Client: The target is bS6, a protein of the small ribosomal subunit, from Bacillota. Its sequence is: MRAYETMLVLKADLEEAARDAAIEKYEGVVAKEGGTVLPTTKLGKRRLAYEINKNREGFYALLNFEANTTTPAELERLLKIDENVLRYLTTVKEQ

The starting binder is a nanobody: QLQLVESGGGLVQAGGSMRLSCAASGFKGDVWMGWHRQAPGKQRELVAKIYSRGTYIDDSVKGRFTISRDNTKNTVYLQMNSLKVEDTAVYYCAAIVFEDDNLYKYWGQGTQVTVSS

Backbone model:
Amino acid sequence: MRAYETMLVLKADLEEAARDAAIEKYEGVVAKEGGTVLPTTKLGKRRLAYEINKNREGFYALLNFEANTTTPAELERLLKIDENVLRYLTTVKEQ
Amino acid sequence: QLQLVESGGGLVQAGGSMRLSCAASGFKGDVWMGWHRQAPGKQRELVAKIYSRGTYIDDSVKGRFTISRDNTKNTVYLQMNSLKVEDTAVYYCAAIVFEDDNLYKYWGQGTQVTVSS
Repeated sequence: MRAYETMLVLKADLEEAARDAAIEKYEGVVAKEGGTVLPTTKLGKRRLAYEINKNREGFYALLNFEANTTTPAELERLLKIDENVLRYLTTVKEQ
Repeated sequence: QLQLVESGGGLVQAGGSMRLSCAASGFKGDVWMGWHRQAPGKQRELVAKIYSRGTYIDDSVKGRFTISRDNTKNTVYLQMNSLKVEDTAVYYCAAIVFEDDNLYKYWGQGTQVTVSS
């Protein structure tokens, strides 16, 4: 088990309920893989450094979790095919 | 039978406090619980969620609301302090259950909270 953070950037025009559902979906992926989900940090809407798919803003959320080393790959597999996800980055926490 | 039963709602004056309870029964395994609310003419929004370790509180109520769990009673509480008229809504308990590689979300019946000025 290692500590990870996944930065998730969603389309800014999603309604709050849809953003919350997307976060819950990916928290669920971690749990399905046997991981422990910690509270997700909602960072809010922020201007993107550059345009992504005609979006100039994104809704940023930071998923915090502890999981096996295989869980980030499965999480990112699903993130890359989600049309509502503009960007993602998973980082291992040094401990 | 899977059930979520909310209680504790009602009428309260602005500045007052109220504690909502959500009793869960029939659930097995990991259950994530939280509180949502729906004001008239608005969409249902997440207010607070409790994780295995730690809690999430929405910024709109941070510092005023807290969420807690009594694992021995399988009950989640929402303590609401310094209530404002804009907190008026139907408050729903939600449970997220992971079964058979699927994620299921269950809702309680809702409890009305009315904050009068």

What is the site like?

Consultant: It centres on the target's helix from A21 to K32 and the following loop, G34 to T40. Numbering is sequential along each chain, with no antibody scheme. All structures and outcomes here are computed predictions, not measurements.

Client: How does the binder variant Y51T+K105R fare?

Consultant: Y51 sits in CDR2 and K105 in CDR3, but the starting design has no reliable placement on the target, so neither has assignable contacts. Predicted binding is reduced. The variant is also unplaced, and the start remains the current lead.

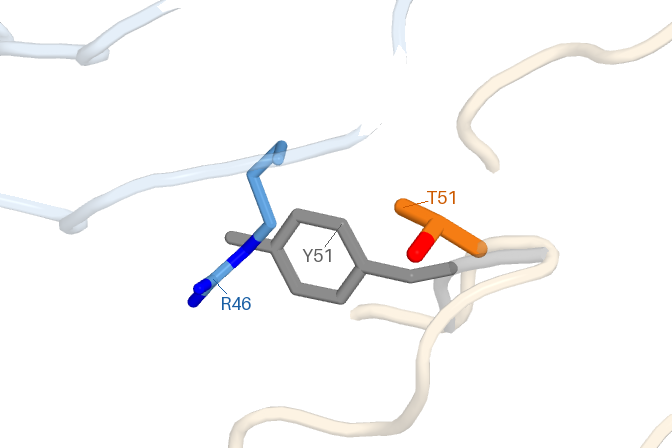
Y51T near target R46, with the old binder overlaid on the new pose, the old side chain gray, the new one orange and the target blue. Each close-up shows one of several predicted models, with close polar atoms joined by dashes; the description keeps to bonds found in a majority of the models.

Client: And W32R+Y56R+K105R?

Consultant: This puts an arginine in each CDR, again at positions without known partners. The combination is computed to be unfavorable, and no contacts emerge to explain why.

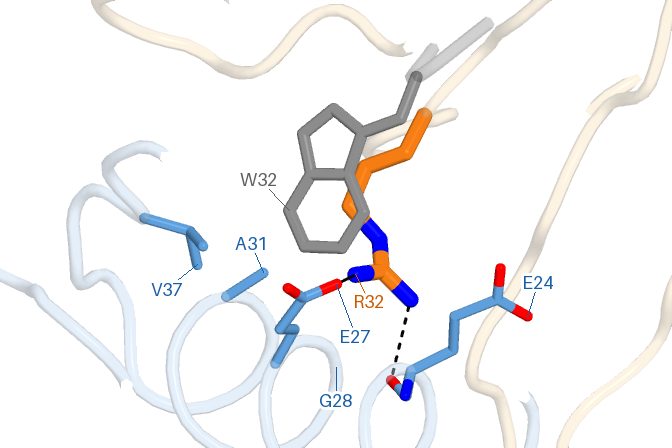
W32R beside target E24, E27, G28, A31 and V37.

Client: What about Y51Q+G54W?

Consultant: CDR2, its contacts undefined, loses one aromatic side chain and gains another. The calculation disfavors the pair, and the pose stays uncertain.

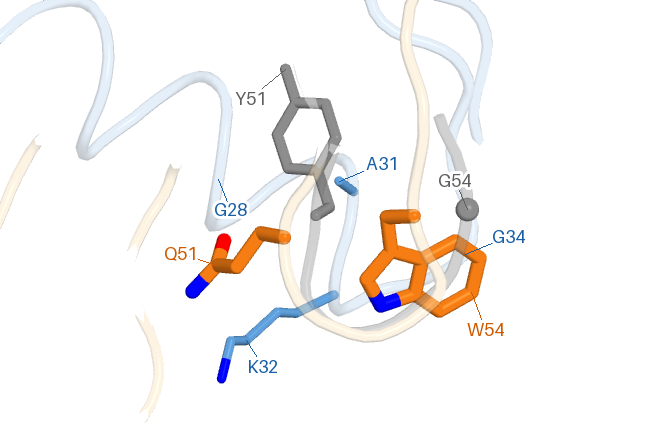
Overlay of Y51Q+G54W near target G28, A31, K32 and G34.

Client: Y51V+I96L?

Consultant: This shrinks Y51 and moves the branch point of I96 in CDR3, neither with an established partner. The variant is expected to be a weaker binder, with no dependable structure to interpret.

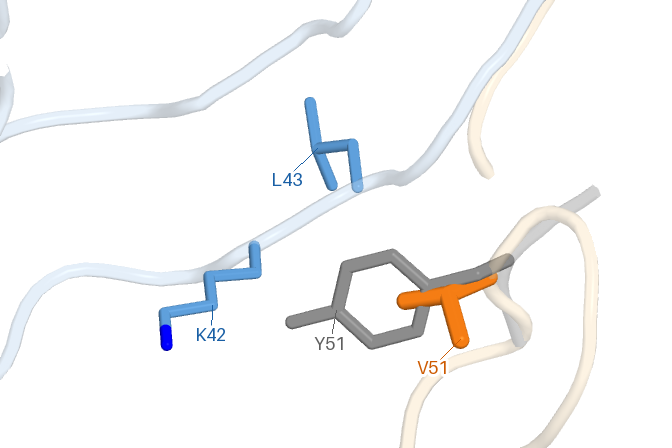
Overlay of Y51V near target K42 and L43.

Client: What does Y51K+T55I+K105L do?

Consultant: It moves a positive charge from CDR3 to CDR2 and adds aliphatic groups, where the original contacts are unknown. That is predicted to be damaging. The binder still does not settle, so the start is kept.

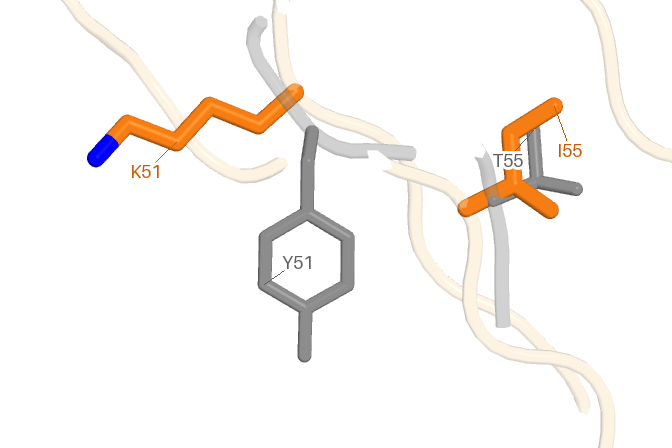
Overlay of Y51K+T55I, with no target residue close enough to draw.

Client: And D30N+F98V?

Consultant: CDR1 loses a negative charge and CDR3 a bulky ring, neither previously assigned a contact. Predicted binding is greatly improved, making this the current lead. A defined pose appears, with binder V98 against target A31 and K32, while N30 has no consistent partner. Valine may fit the helix better, and losing an acid may suit a glutamate-bearing surface, but the effects cannot be separated.

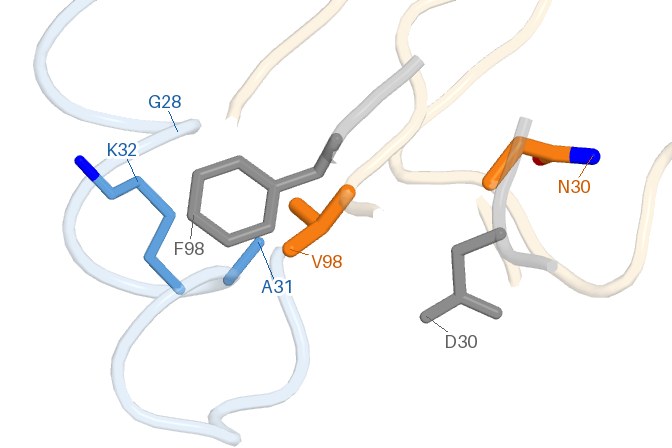
D30N+F98V with target G28, A31 and K32.

Client: From there, what about Y56E+K105R?

Consultant: Binder Y56 rests on target K42 and hydrogen-bonds to it, while K105 forms a salt bridge with target E24. The variant is strongly disfavored by the calculation. Its placement becomes unreliable, suggesting that nominally complementary charges cannot stand in for the original shapes.

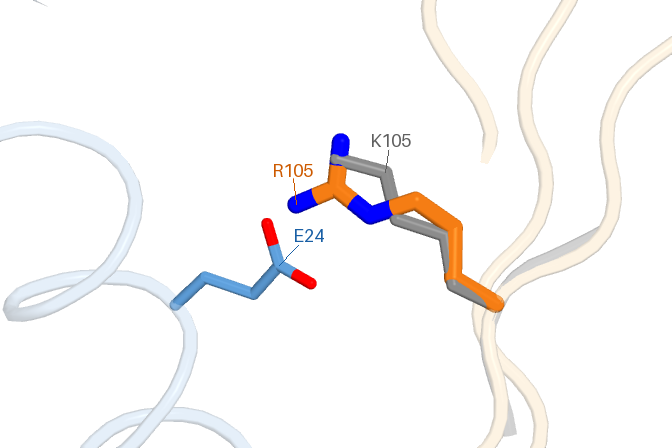
K105R overlaid on the earlier pose beside target E24.

Client: Y51P+D58Y+L103W?

Consultant: Binder Y51 hydrogen-bonds to target E27 and lies across V37, L38 and P39. Binder D58 is near the like-charged target E16, and L103 touches target G28. Predicted binding is sharply reduced, and no clear pose survives. Proline may distort CDR2 and tryptophan may crowd the helix, outweighing any relief of repulsion.

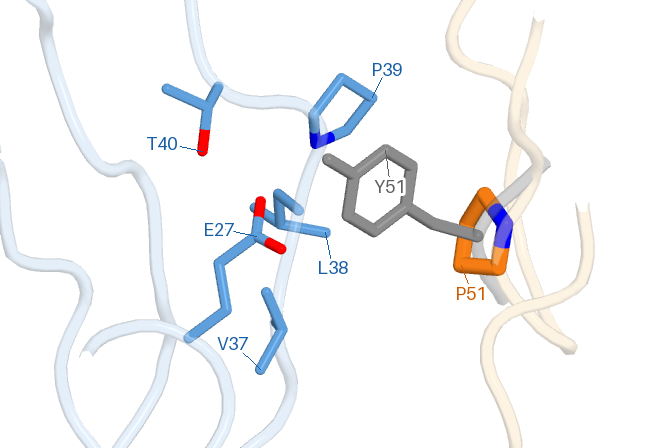
Overlay of Y51P with target E27 and V37 to T40.

Client: How about D58E+D101Q+L103E?

Consultant: Binder D58 neighbours target E16, D101 in CDR3 grazes target K32, and L103 covers target G28. These replacements are computed to be highly unfavorable, so the current lead stands. The pose is lost, possibly because E103 brings an acid toward target E24 and E27.

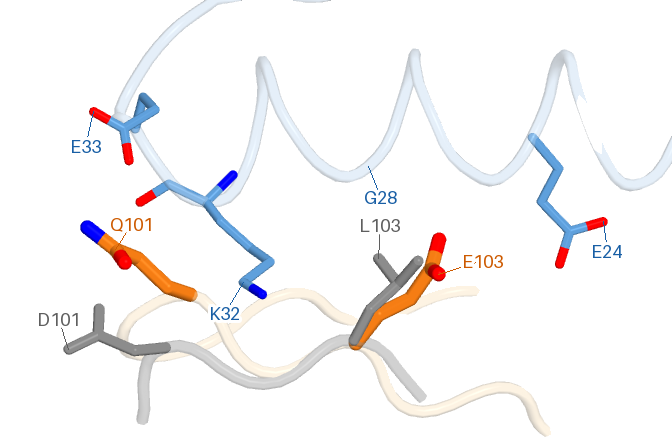
Overlay of D101Q+L103E with target E24, G28, K32 and E33.

Client: What happens with W32V+S52T?

Consultant: Binder W32 leans on target E24 and hydrogen-bonds to E27, while S52 only brushes target T36 and V37. This variant is expected to be a much stronger binder and becomes the current lead.

The pose shifts. Binder V32 meets target V37, while T52 nestles against target T36 and V37. Both T52 and its neighbour R53 form main-chain hydrogen bonds with V37, and binder K49 gains a salt bridge to target E24. Binder E45 escapes the like charge of target E16, although L46 leaves target D20 and Y51 loses its bond to target E27. Removing the large indole plausibly lets CDR2 approach the loop, while threonine favors the extended backbone suited to such pairing.

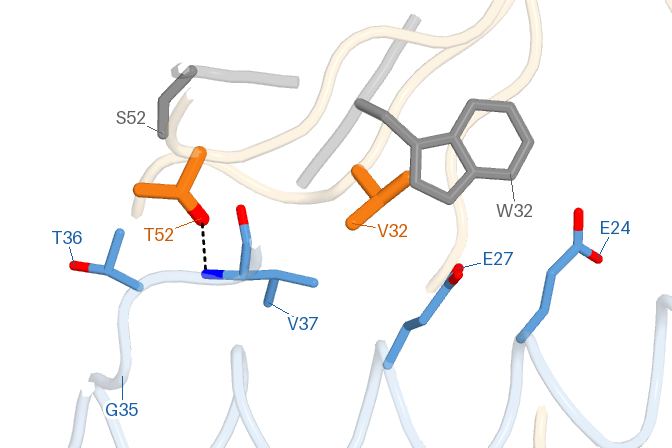
W32V+S52T with target E24, E27, G35, T36 and V37.

Client: And Y51N+R53K?

Consultant: Binder Y51 covers target V37, L38 and P39. R53, besides its backbone bond, lies along target T36 and L38 and forms a salt bridge with E66. The pair is predicted to be severely damaging, leaving no trustworthy pose. Asparagine lacks the ring's broad surface, and lysine may not reproduce arginine's reach and geometry.

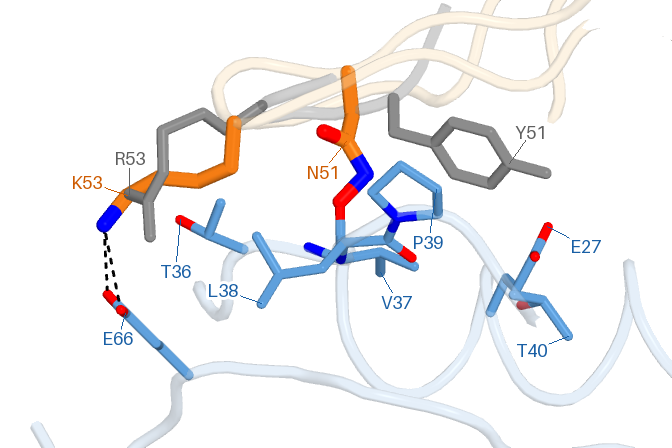
Y51N+R53K with target E27, T36 to T40 and E66.

Client: What about Y56K+I96H+Y104H?

Consultant: In the current lead, Y56 and the CDR3 residue Y104 make no lasting contact, while I96 touches target E24. The variant is favored by the calculation, and all three replacements carry forward. H96 keeps that contact and adds a hydrogen bond to target E27, while K56 and H104 stay unengaged. Binder N30 now rests on target A31 and bonds to the backbone of A31 and G35. Histidine probably suits this acidic patch better than a hydrocarbon, though its contribution is not isolated.

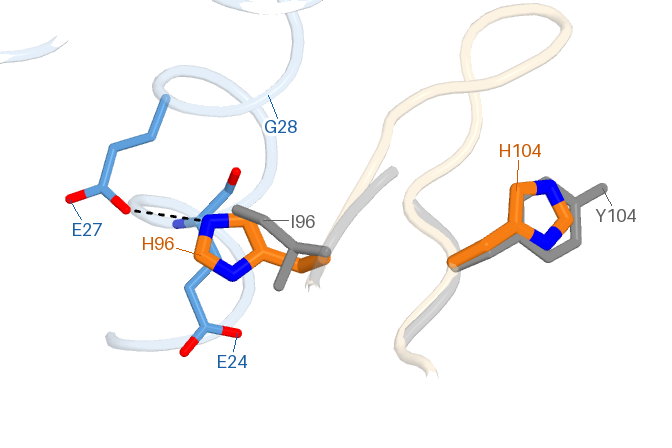
I96H+Y104H with target E24, E27 and G28.

Client: Y51W+G54A+L103V?

Consultant: Binder Y51 spans target V37 to P39, G54 skims target P39, and L103 now sits on target A21, E24 and K25. Predicted binding is greatly reduced, and the placement becomes uncertain. Extra bulk may crowd CDR2, while valine may fall short of the helix.

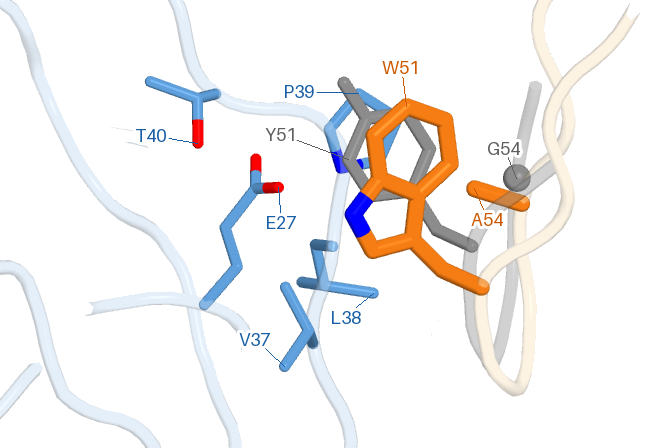
Y51W+G54A with target E27 and V37 to T40.

Client: How does Y51E+R53E+V98Y compare?

Consultant: Binder Y51 and R53 hold the target loop, R53 also pairs with target E66, and V98 fits against target K25, G28 and V29. A far weaker binder is expected. No convincing pose remains, perhaps because E53 repels target E66 and tyrosine is too large at 98, as the original phenylalanine may be.

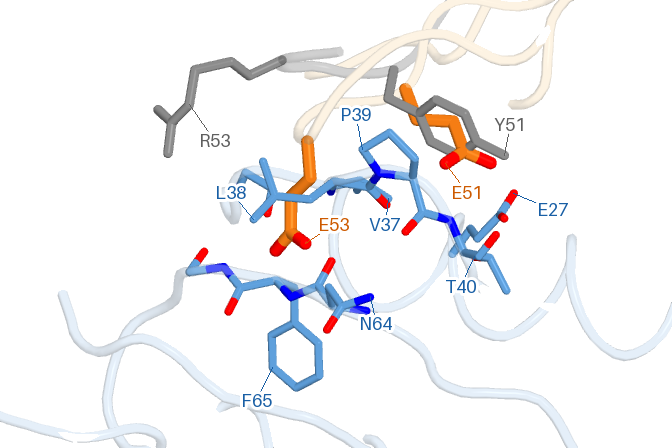
Overlay of Y51E+R53E with target residues including E27, T36 to T40 and E66.

Client: And H96G+V98E?

Consultant: Binder H96 engages target E24 and E27, with V98 next to target K25, G28 and V29. The calculation heavily disfavors this variant. It docks differently: G96 just reaches target L89, while E98 hydrogen-bonds to target Y50 and Y60 and forms a salt bridge with R87. These new bonds apparently do not repay the lost fit on the helix.

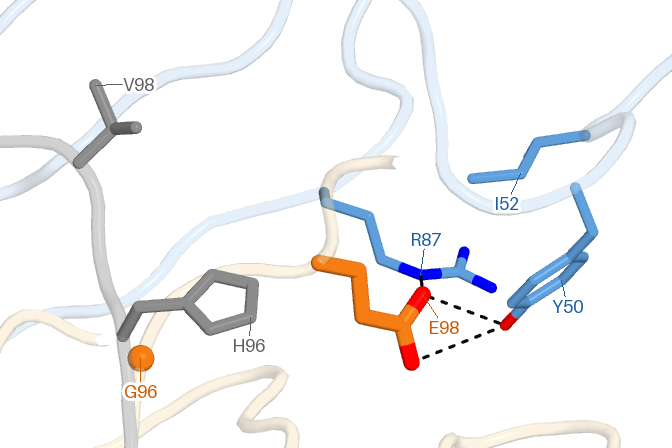
Overlay of H96G+V98E with target Y50, I52 and R87.

Client: What does T52Y+T55I do?

Consultant: Binder T52 contacts target T36 and bonds to the V37 backbone, while T55 lightly touches target P39. The result is computed to be very unfavorable. Y52 keeps only the T36 contact, R53 also loses its backbone bond to V37, and I55 remains peripheral. Although Y51 regains its bond to target E27, the large ring at 52 probably pries the paired backbones apart.

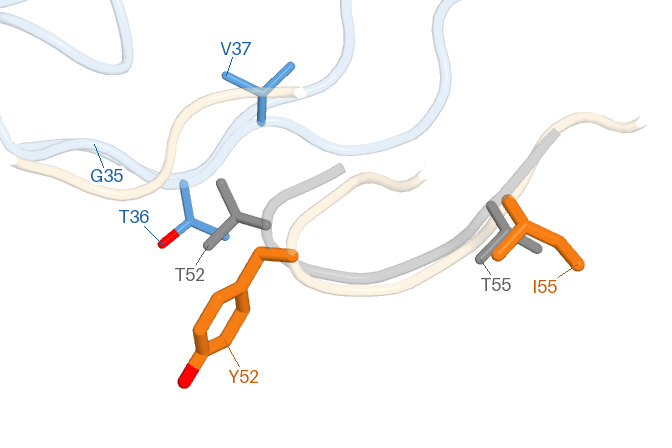
T52Y+T55I with target G35, T36 and V37.

Client: Which design is best overall?

Consultant: The one carrying D30N+W32V+S52T+Y56K+I96H+F98V+Y104H. Its predicted binding is greatly improved over the start, and its interface is modelled with confidence. Its sequence is: QLQLVESGGGLVQAGGSMRLSCAASGFKGNVVMGWHRQAPGKQRELVAKIYTRGTKIDDSVKGRFTISRDNTKNTVYLQMNSLKVEDTAVYYCAAHVVEDDNLHKYWGQGTQVTVSS

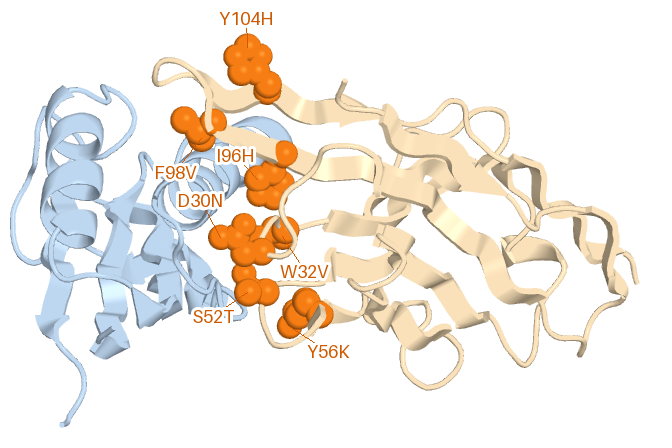
The final complex, with the target pale blue, the binder pale orange and side chains that differ from the start as orange spheres.

Client: So what does this target want from a binder?

Consultant: The predictions favor holding both the loop and the helix. At the loop, they favor binder T52 and R53 pairing with the backbone of target V37, with the arginine reaching target E66, a compact V32 nearby, and Y51 lying over target V37 to P39. Every variant replacing that tyrosine is disfavored, though each includes other replacements.

Along the helix, they favor aliphatic side chains at binder V98 and L103, and neutral N30 bonding to the target backbone. Hydrogen-bond donors and positive charges meet the acids: binder H96 and K49 at target E27, and binder K105 at target E24. Binder D101 adds a salt bridge to target R77, despite nearby E74.

The predictions argue against large rings at binder positions 32, 52 and 98, acids at 53, 98 and 103, and anything that separates the paired backbones. Since the replacements all come in groups, these preferences remain inferences.